The target is ferrous iron transport protein A from Leptospira: MSKEFFVLSELPKDARGEIIEMKRESISDSFITELLELGLFPGANFKVLDKIESLGKMIVLTNGTKIGLRLLDCRFISVKVLEVDHS

The starting binder is a nanobody, numbered sequentially along its chain: QVQLQESGGGLVQPGGSLRLSCAASGSISSIPFMGWYRQAPGKQREPVAISRLRGGPFYAEPVKGRFTISRDNAQNKVYLQMNSLKPEDTAVYYCWLLQVKVYSSSWGQGTQVTVSS

The site on the target spans a helical stretch (D29, I32, T33, L36, E37), the region from G39 to A44, an edge at E21, M22 and R24, and a loop carrying N63. The binder meets it with all three CDRs and with framework residues Y37, P47 and E61. Every structure and every change in binding here comes from a computer model's assessment of predicted interfaces, and none is measured. Each variant is made from, and compared with, the best design so far, called the baseline.

What do R52→K and F58→Y do together in CDR2? Computed binding goes up. K52 keeps arginine's hydrogen bond to the backbone of target E37 but gives up its packing against E37 and F41, while Y58 lies against target G39, F41 and N63 as phenylalanine did. Binder R54 gains a salt bridge to E37, which may explain the improvement, though neither substitution can be credited alone. Both enter the baseline.

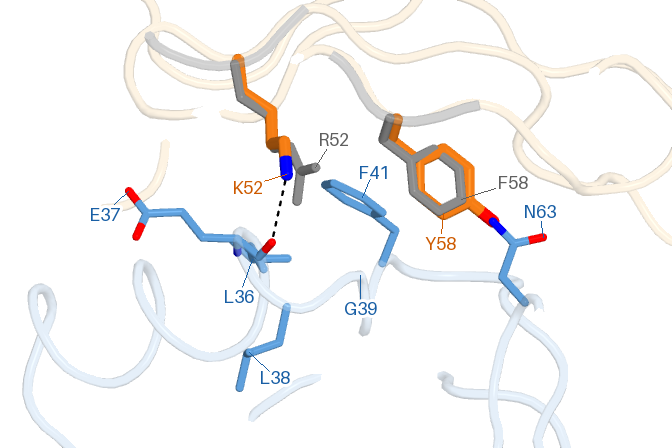
R52→K and F58→Y near target E37, G39, F41 and N63, with old side chains gray, new ones orange and target residues blue. In every panel, a dashed line is a polar contact in that particular model; some don't hold up in repeat predictions, and the text doesn't count them.

How does K52→L fare with L98→E in CDR3? The predicted effect is strongly negative, and the model cannot place the binder with confidence. Leucine cannot supply the hydrogen bond to target E37, and glutamate brings a charge to a hydrophobic contact with target L36. Either could be responsible.

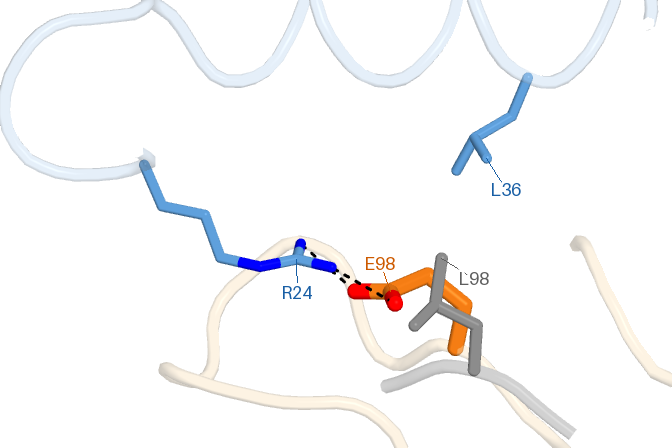
L98→E, shown with target R24 and L36.

What about Y58→H with Y103→M in CDR3? This variant comes out far behind in the prediction. H58 no longer reaches target G39. M103 still touches target R24 and I32, but loses tyrosine's contacts with E21 and M22, including a hydrogen bond to the M22 backbone. Binder V100 also parts from I32, so both ends of the interface thin out.

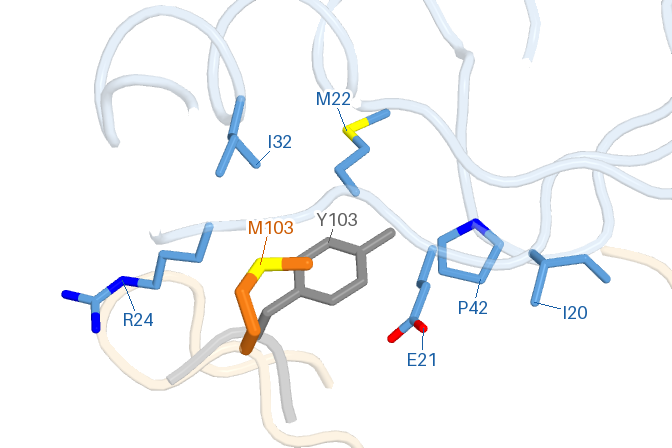
Y103→M, shown with target E21, M22, R24 and I32.

What happens with F33→N in CDR1 and Y103→D? Computed binding drops sharply, and no reliable complex emerges. Binder F33 normally sits among target T33, L36, E37 and F41. Small polar side chains probably cannot cover the surface that the two rings did, and D103 would bring a negative charge near target E21.

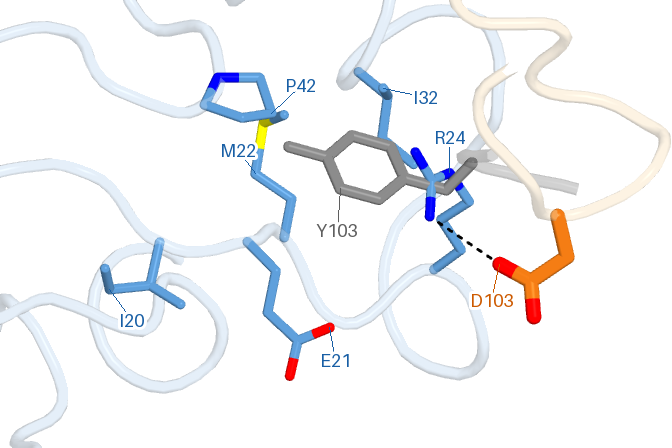
Y103→D, shown with target E21, M22, R24 and I32.

And F33→W together with R54→K in CDR2? By the model, this variant is much less likely to bind, and its placement is uncertain. Tryptophan may be too large for the space beside target L36 and F41, or lysine may not reproduce arginine's salt bridge with target E37.

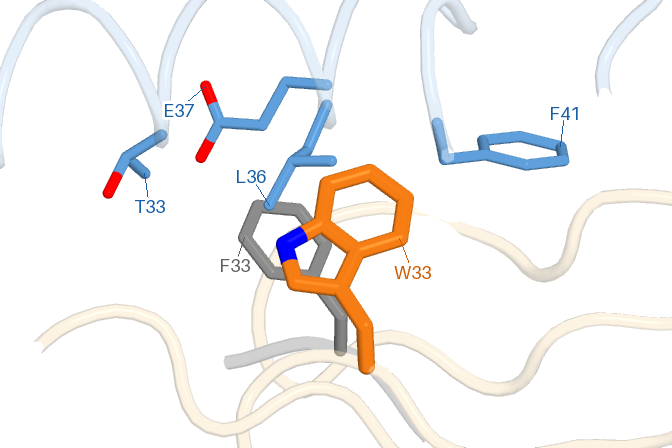
F33→W, shown with target T33, L36, E37 and F41.

What does Y103→H do alone? The predicted effect is negative. Histidine forms hydrogen bonds with target R24, through backbone, and with D29, but leaves E21, M22 and I32. The new polar contacts apparently do not repay the loss of tyrosine's broad packing and its bond to M22.

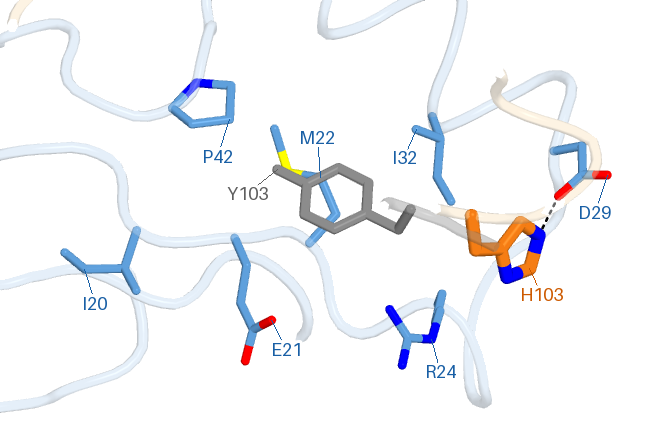
Y103→H, shown with target E21, M22, R24, D29 and I32.

How does the model treat G55→R in CDR2? Computed binding goes down. Glycine has no steady contact, whereas arginine rests against target E37, as binder K52 now does too. These gains do not explain the result; the loop may depend on glycine's backbone freedom.

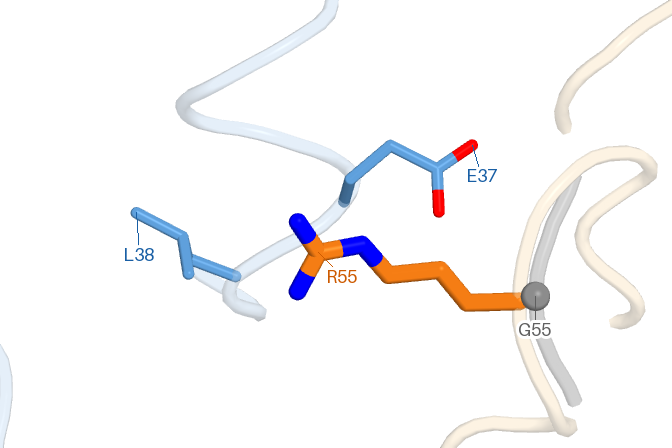
G55→R, shown with target E37 and L38.

What follows from F33→Q with Y58→M? The variant falls far behind in the prediction, with no dependable binding position. Both original rings touch target F41, and their flexible replacements may be unable to hold it as flat aromatic faces do.

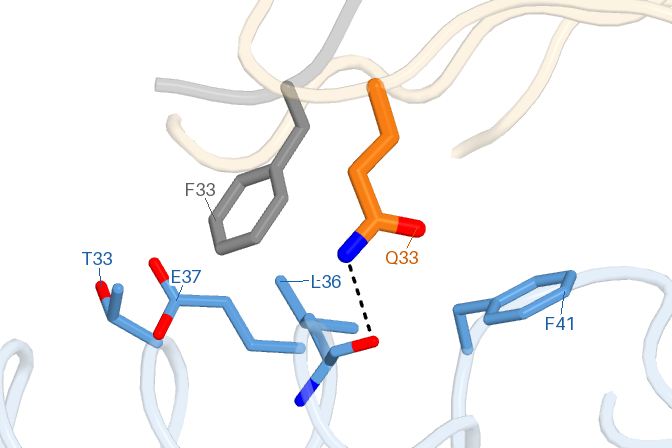
F33→Q, shown with target T33, L36, E37 and F41.

What if CDR3 takes L98→Y and Y103→W? The model finds it less likely to bind. Y98 still meets target L36, and W103 covers target E21, M22, R24 and I32, but the hydrogen bond to the M22 backbone is gone. That loss, shared with methionine and histidine at 103, is a plausible cause, although the extra bulk at 98 may contribute.

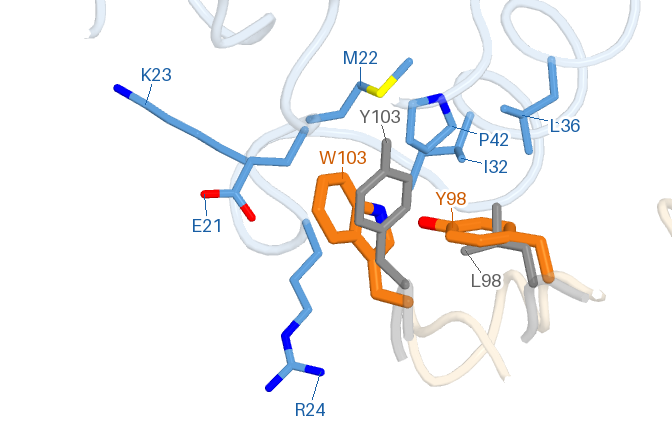
L98→Y and Y103→W, shown with target M22, R24, I32 and L36.

Where does Y58→N lead by itself? Computed binding goes down a long way. Asparagine keeps target F41 but loses G39 and N63, and a new contact between binder W96 and target P42 does not compensate. This substitution stands alone, so it points directly to position 58, where the ring's reach seems to matter.

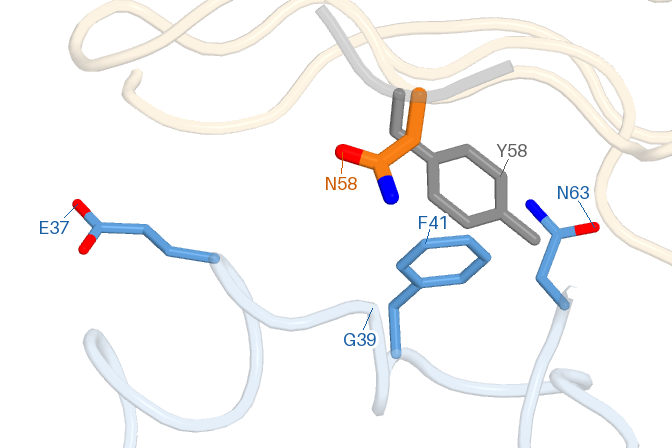
Y58→N, shown with target G39, F41 and N63.

What does Y59→N do, one position along? It comes out ahead in the prediction. Position 59 hydrogen-bonds to target N63 through its own backbone both before and after, so the contacts do not explain the gain. N59 joins the baseline.

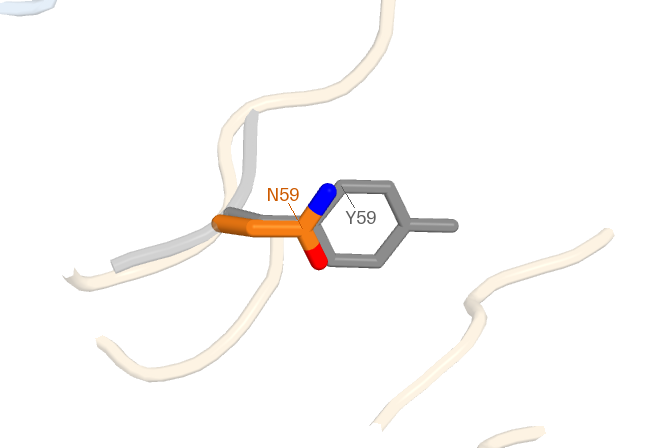
Y59→N, with no target residue close enough to be drawn.

How do F33→M and N59→V fare? The predicted effect is heavily negative, and the model settles on no trustworthy complex. Methionine is hydrophobic but lacks the flat face that binder F33 offers target L36 and F41. Valine's branching could also disturb the backbone that bonds to target N63.

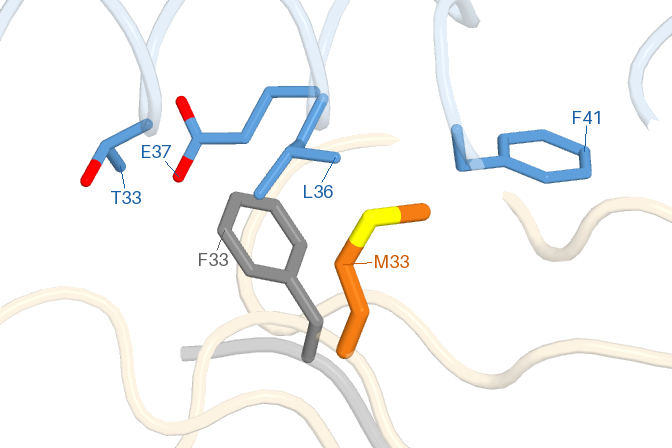
F33→M, shown with target T33, L36, E37 and F41.

What about F33→V with Y58→T? Computed binding falls steeply. V33 retains only target L36, and T58 loses target G39. The binder appears to shift: its P32 reaches target T33 and E37 and its Q44 bonds to target K80, while its P47 leaves target A44 and its E61 leaves target N63. The short side chains probably cannot maintain the original fit.

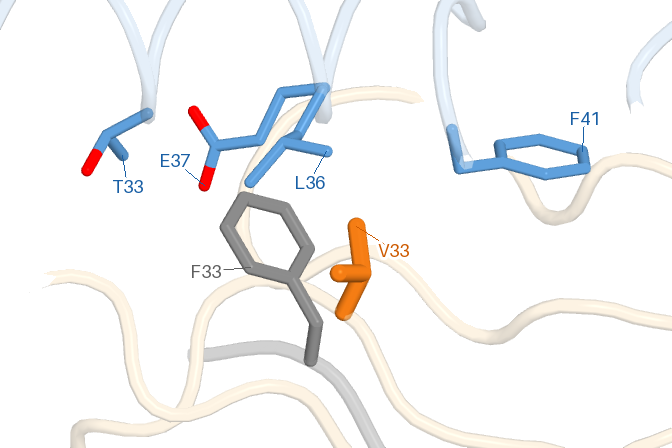
F33→V, shown with target T33, L36, E37 and F41.

What does K101→H do in CDR3? Computed binding stays about level. Lysine only grazes target D29, while histidine makes a backbone hydrogen bond to target R24. That exchange brings no clear benefit, and the baseline keeps K101.

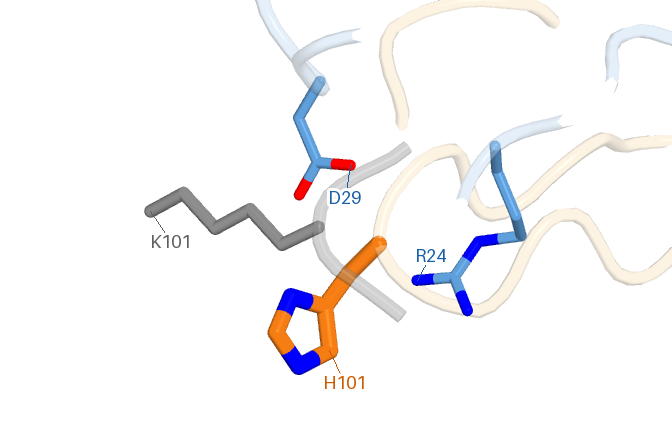
K101→H, shown with target R24 and D29.

What happens when Y58→W accompanies V100→F in CDR3? The prediction puts this variant far behind. F100 adds target T33 and L36 to valine's contacts with D29 and I32, but W58 loses target G39 and binder W96 loses target F41. The larger side chains may push the binder away from its fit around F41.

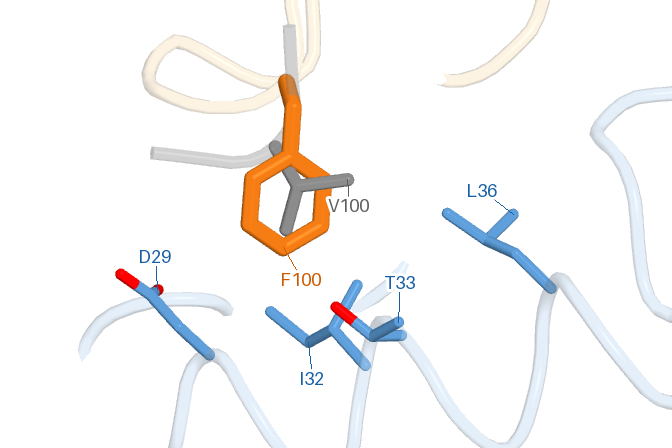
V100→F, shown with target D29, I32, T33 and L36.

And Y58→D with N59→Y? By the model, binding is far less likely, and the complex is poorly defined. Y59 was tolerated in earlier baselines, so aspartate is the likelier cause. It puts a short, charged group where a ring covered target G39, F41 and N63.

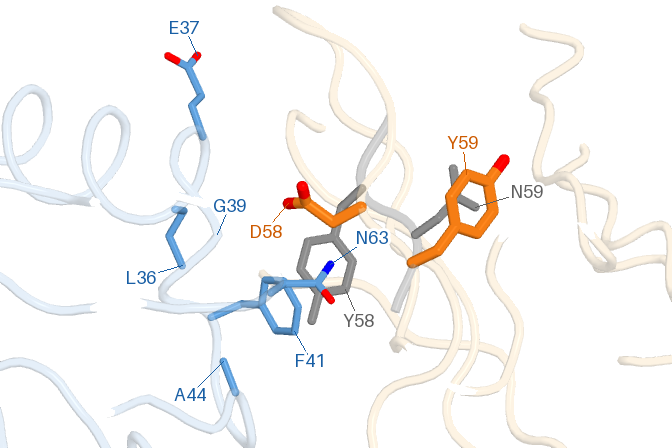
Y58→D and N59→Y, shown with target G39, F41 and N63.

What comes of I50→W in CDR2 with Y103→E? The predicted effect is negative and large, with no convincing placement of the binder. Tryptophan may crowd target F41, which isoleucine touches, while glutamate removes the ring that lies against target M22, R24 and I32. Their shares cannot be separated.

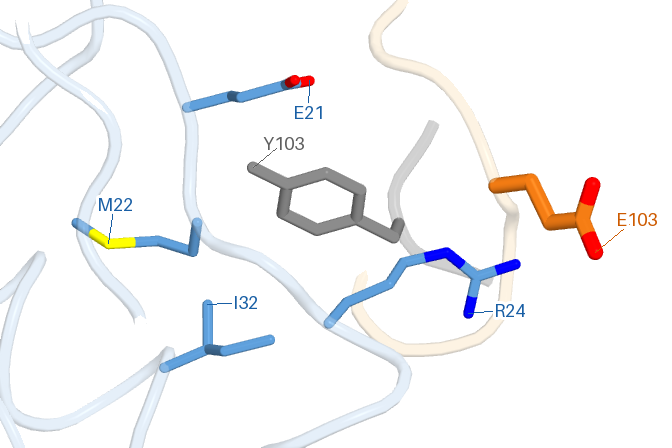
Y103→E, laid onto the earlier design's pose, with target E21, M22, R24 and I32.

What does K101→H do when paired with V102→G? Computed binding goes up. The original residues only brush the target, but H101 now hydrogen-bonds to target D29, and the backbone of G102 to target R24. Since histidine alone made little difference, glycine seems to be needed, perhaps letting the loop bend so that both bonds form. Both substitutions enter the baseline.

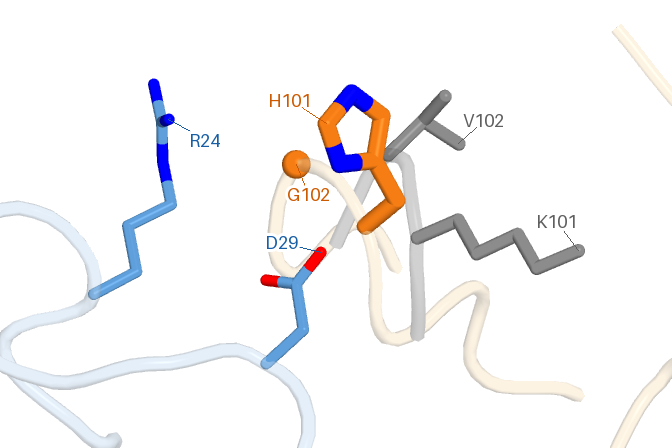
K101→H and V102→G, shown with target R24 and D29.

How does L98→Q fare alone? It comes out behind in the prediction. Glutamine makes only glancing contact with target L36 and P42, and binder R54 loses its packing against target E37. Leucine's compact hydrophobic tip probably suits L36 better than an amide does.

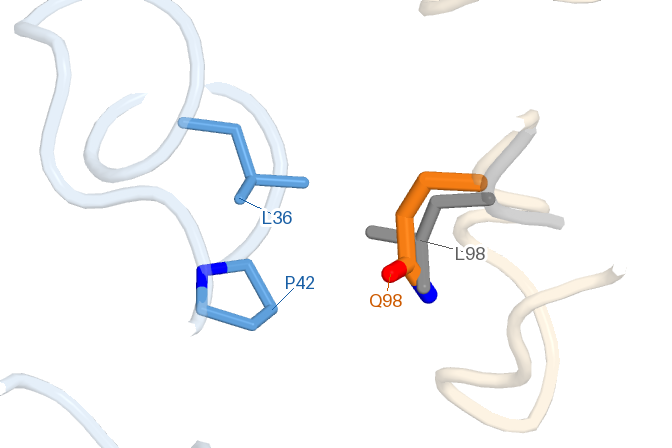
L98→Q, shown with target L36 and P42.

The best design overall carries R52→K, F58→Y, Y59→N, K101→H and V102→G. It comes out far ahead of the start in the prediction, with a confidently modelled interface.

Its sequence is: QVQLQESGGGLVQPGGSLRLSCAASGSISSIPFMGWYRQAPGKQREPVAISKLRGGPYNAEPVKGRFTISRDNAQNKVYLQMNSLKPEDTAVYYCWLLQVHGYSSSWGQGTQVTVSS

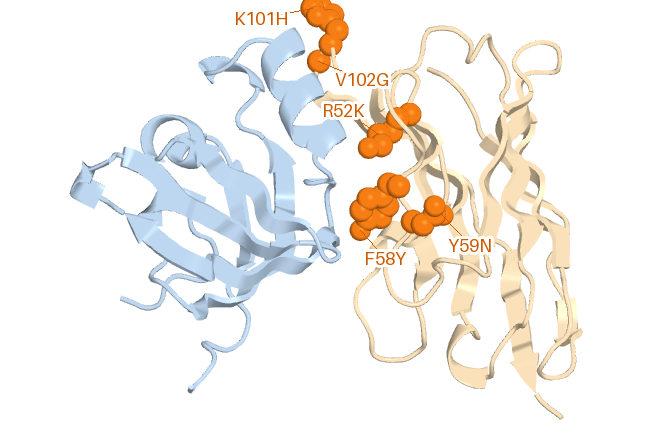
The whole final complex, with the target pale blue, the binder pale orange and the side chains that differ from the start as orange spheres.

For this target, the predictions favor a close hydrophobic fit around L36 and F41, supplied by binder F33, I50, Y58, W96 and L98. Position 58 does best with a ring that also reaches target G39, as tyrosine and phenylalanine do, and position 98 with leucine. Phenylalanine looks important at 33, although every replacement there came with a second substitution. At 103, the model prefers tyrosine, which combines packing along the target's M22, R24 and I32 with a hydrogen bond to the M22 backbone.

Around this core, the predictions favor polar partners: binder K52 and R54 for target E37, the backbones of binder N59 and E61 for target N63, and binder H101 with a flexible G102 for target D29 and R24. They argue against small or acidic replacements for the interface rings, polar side chains at 98 and arginine at 55. Extra bulk is also best avoided, since every variant that introduces a tryptophan falls behind, even where it adds contacts.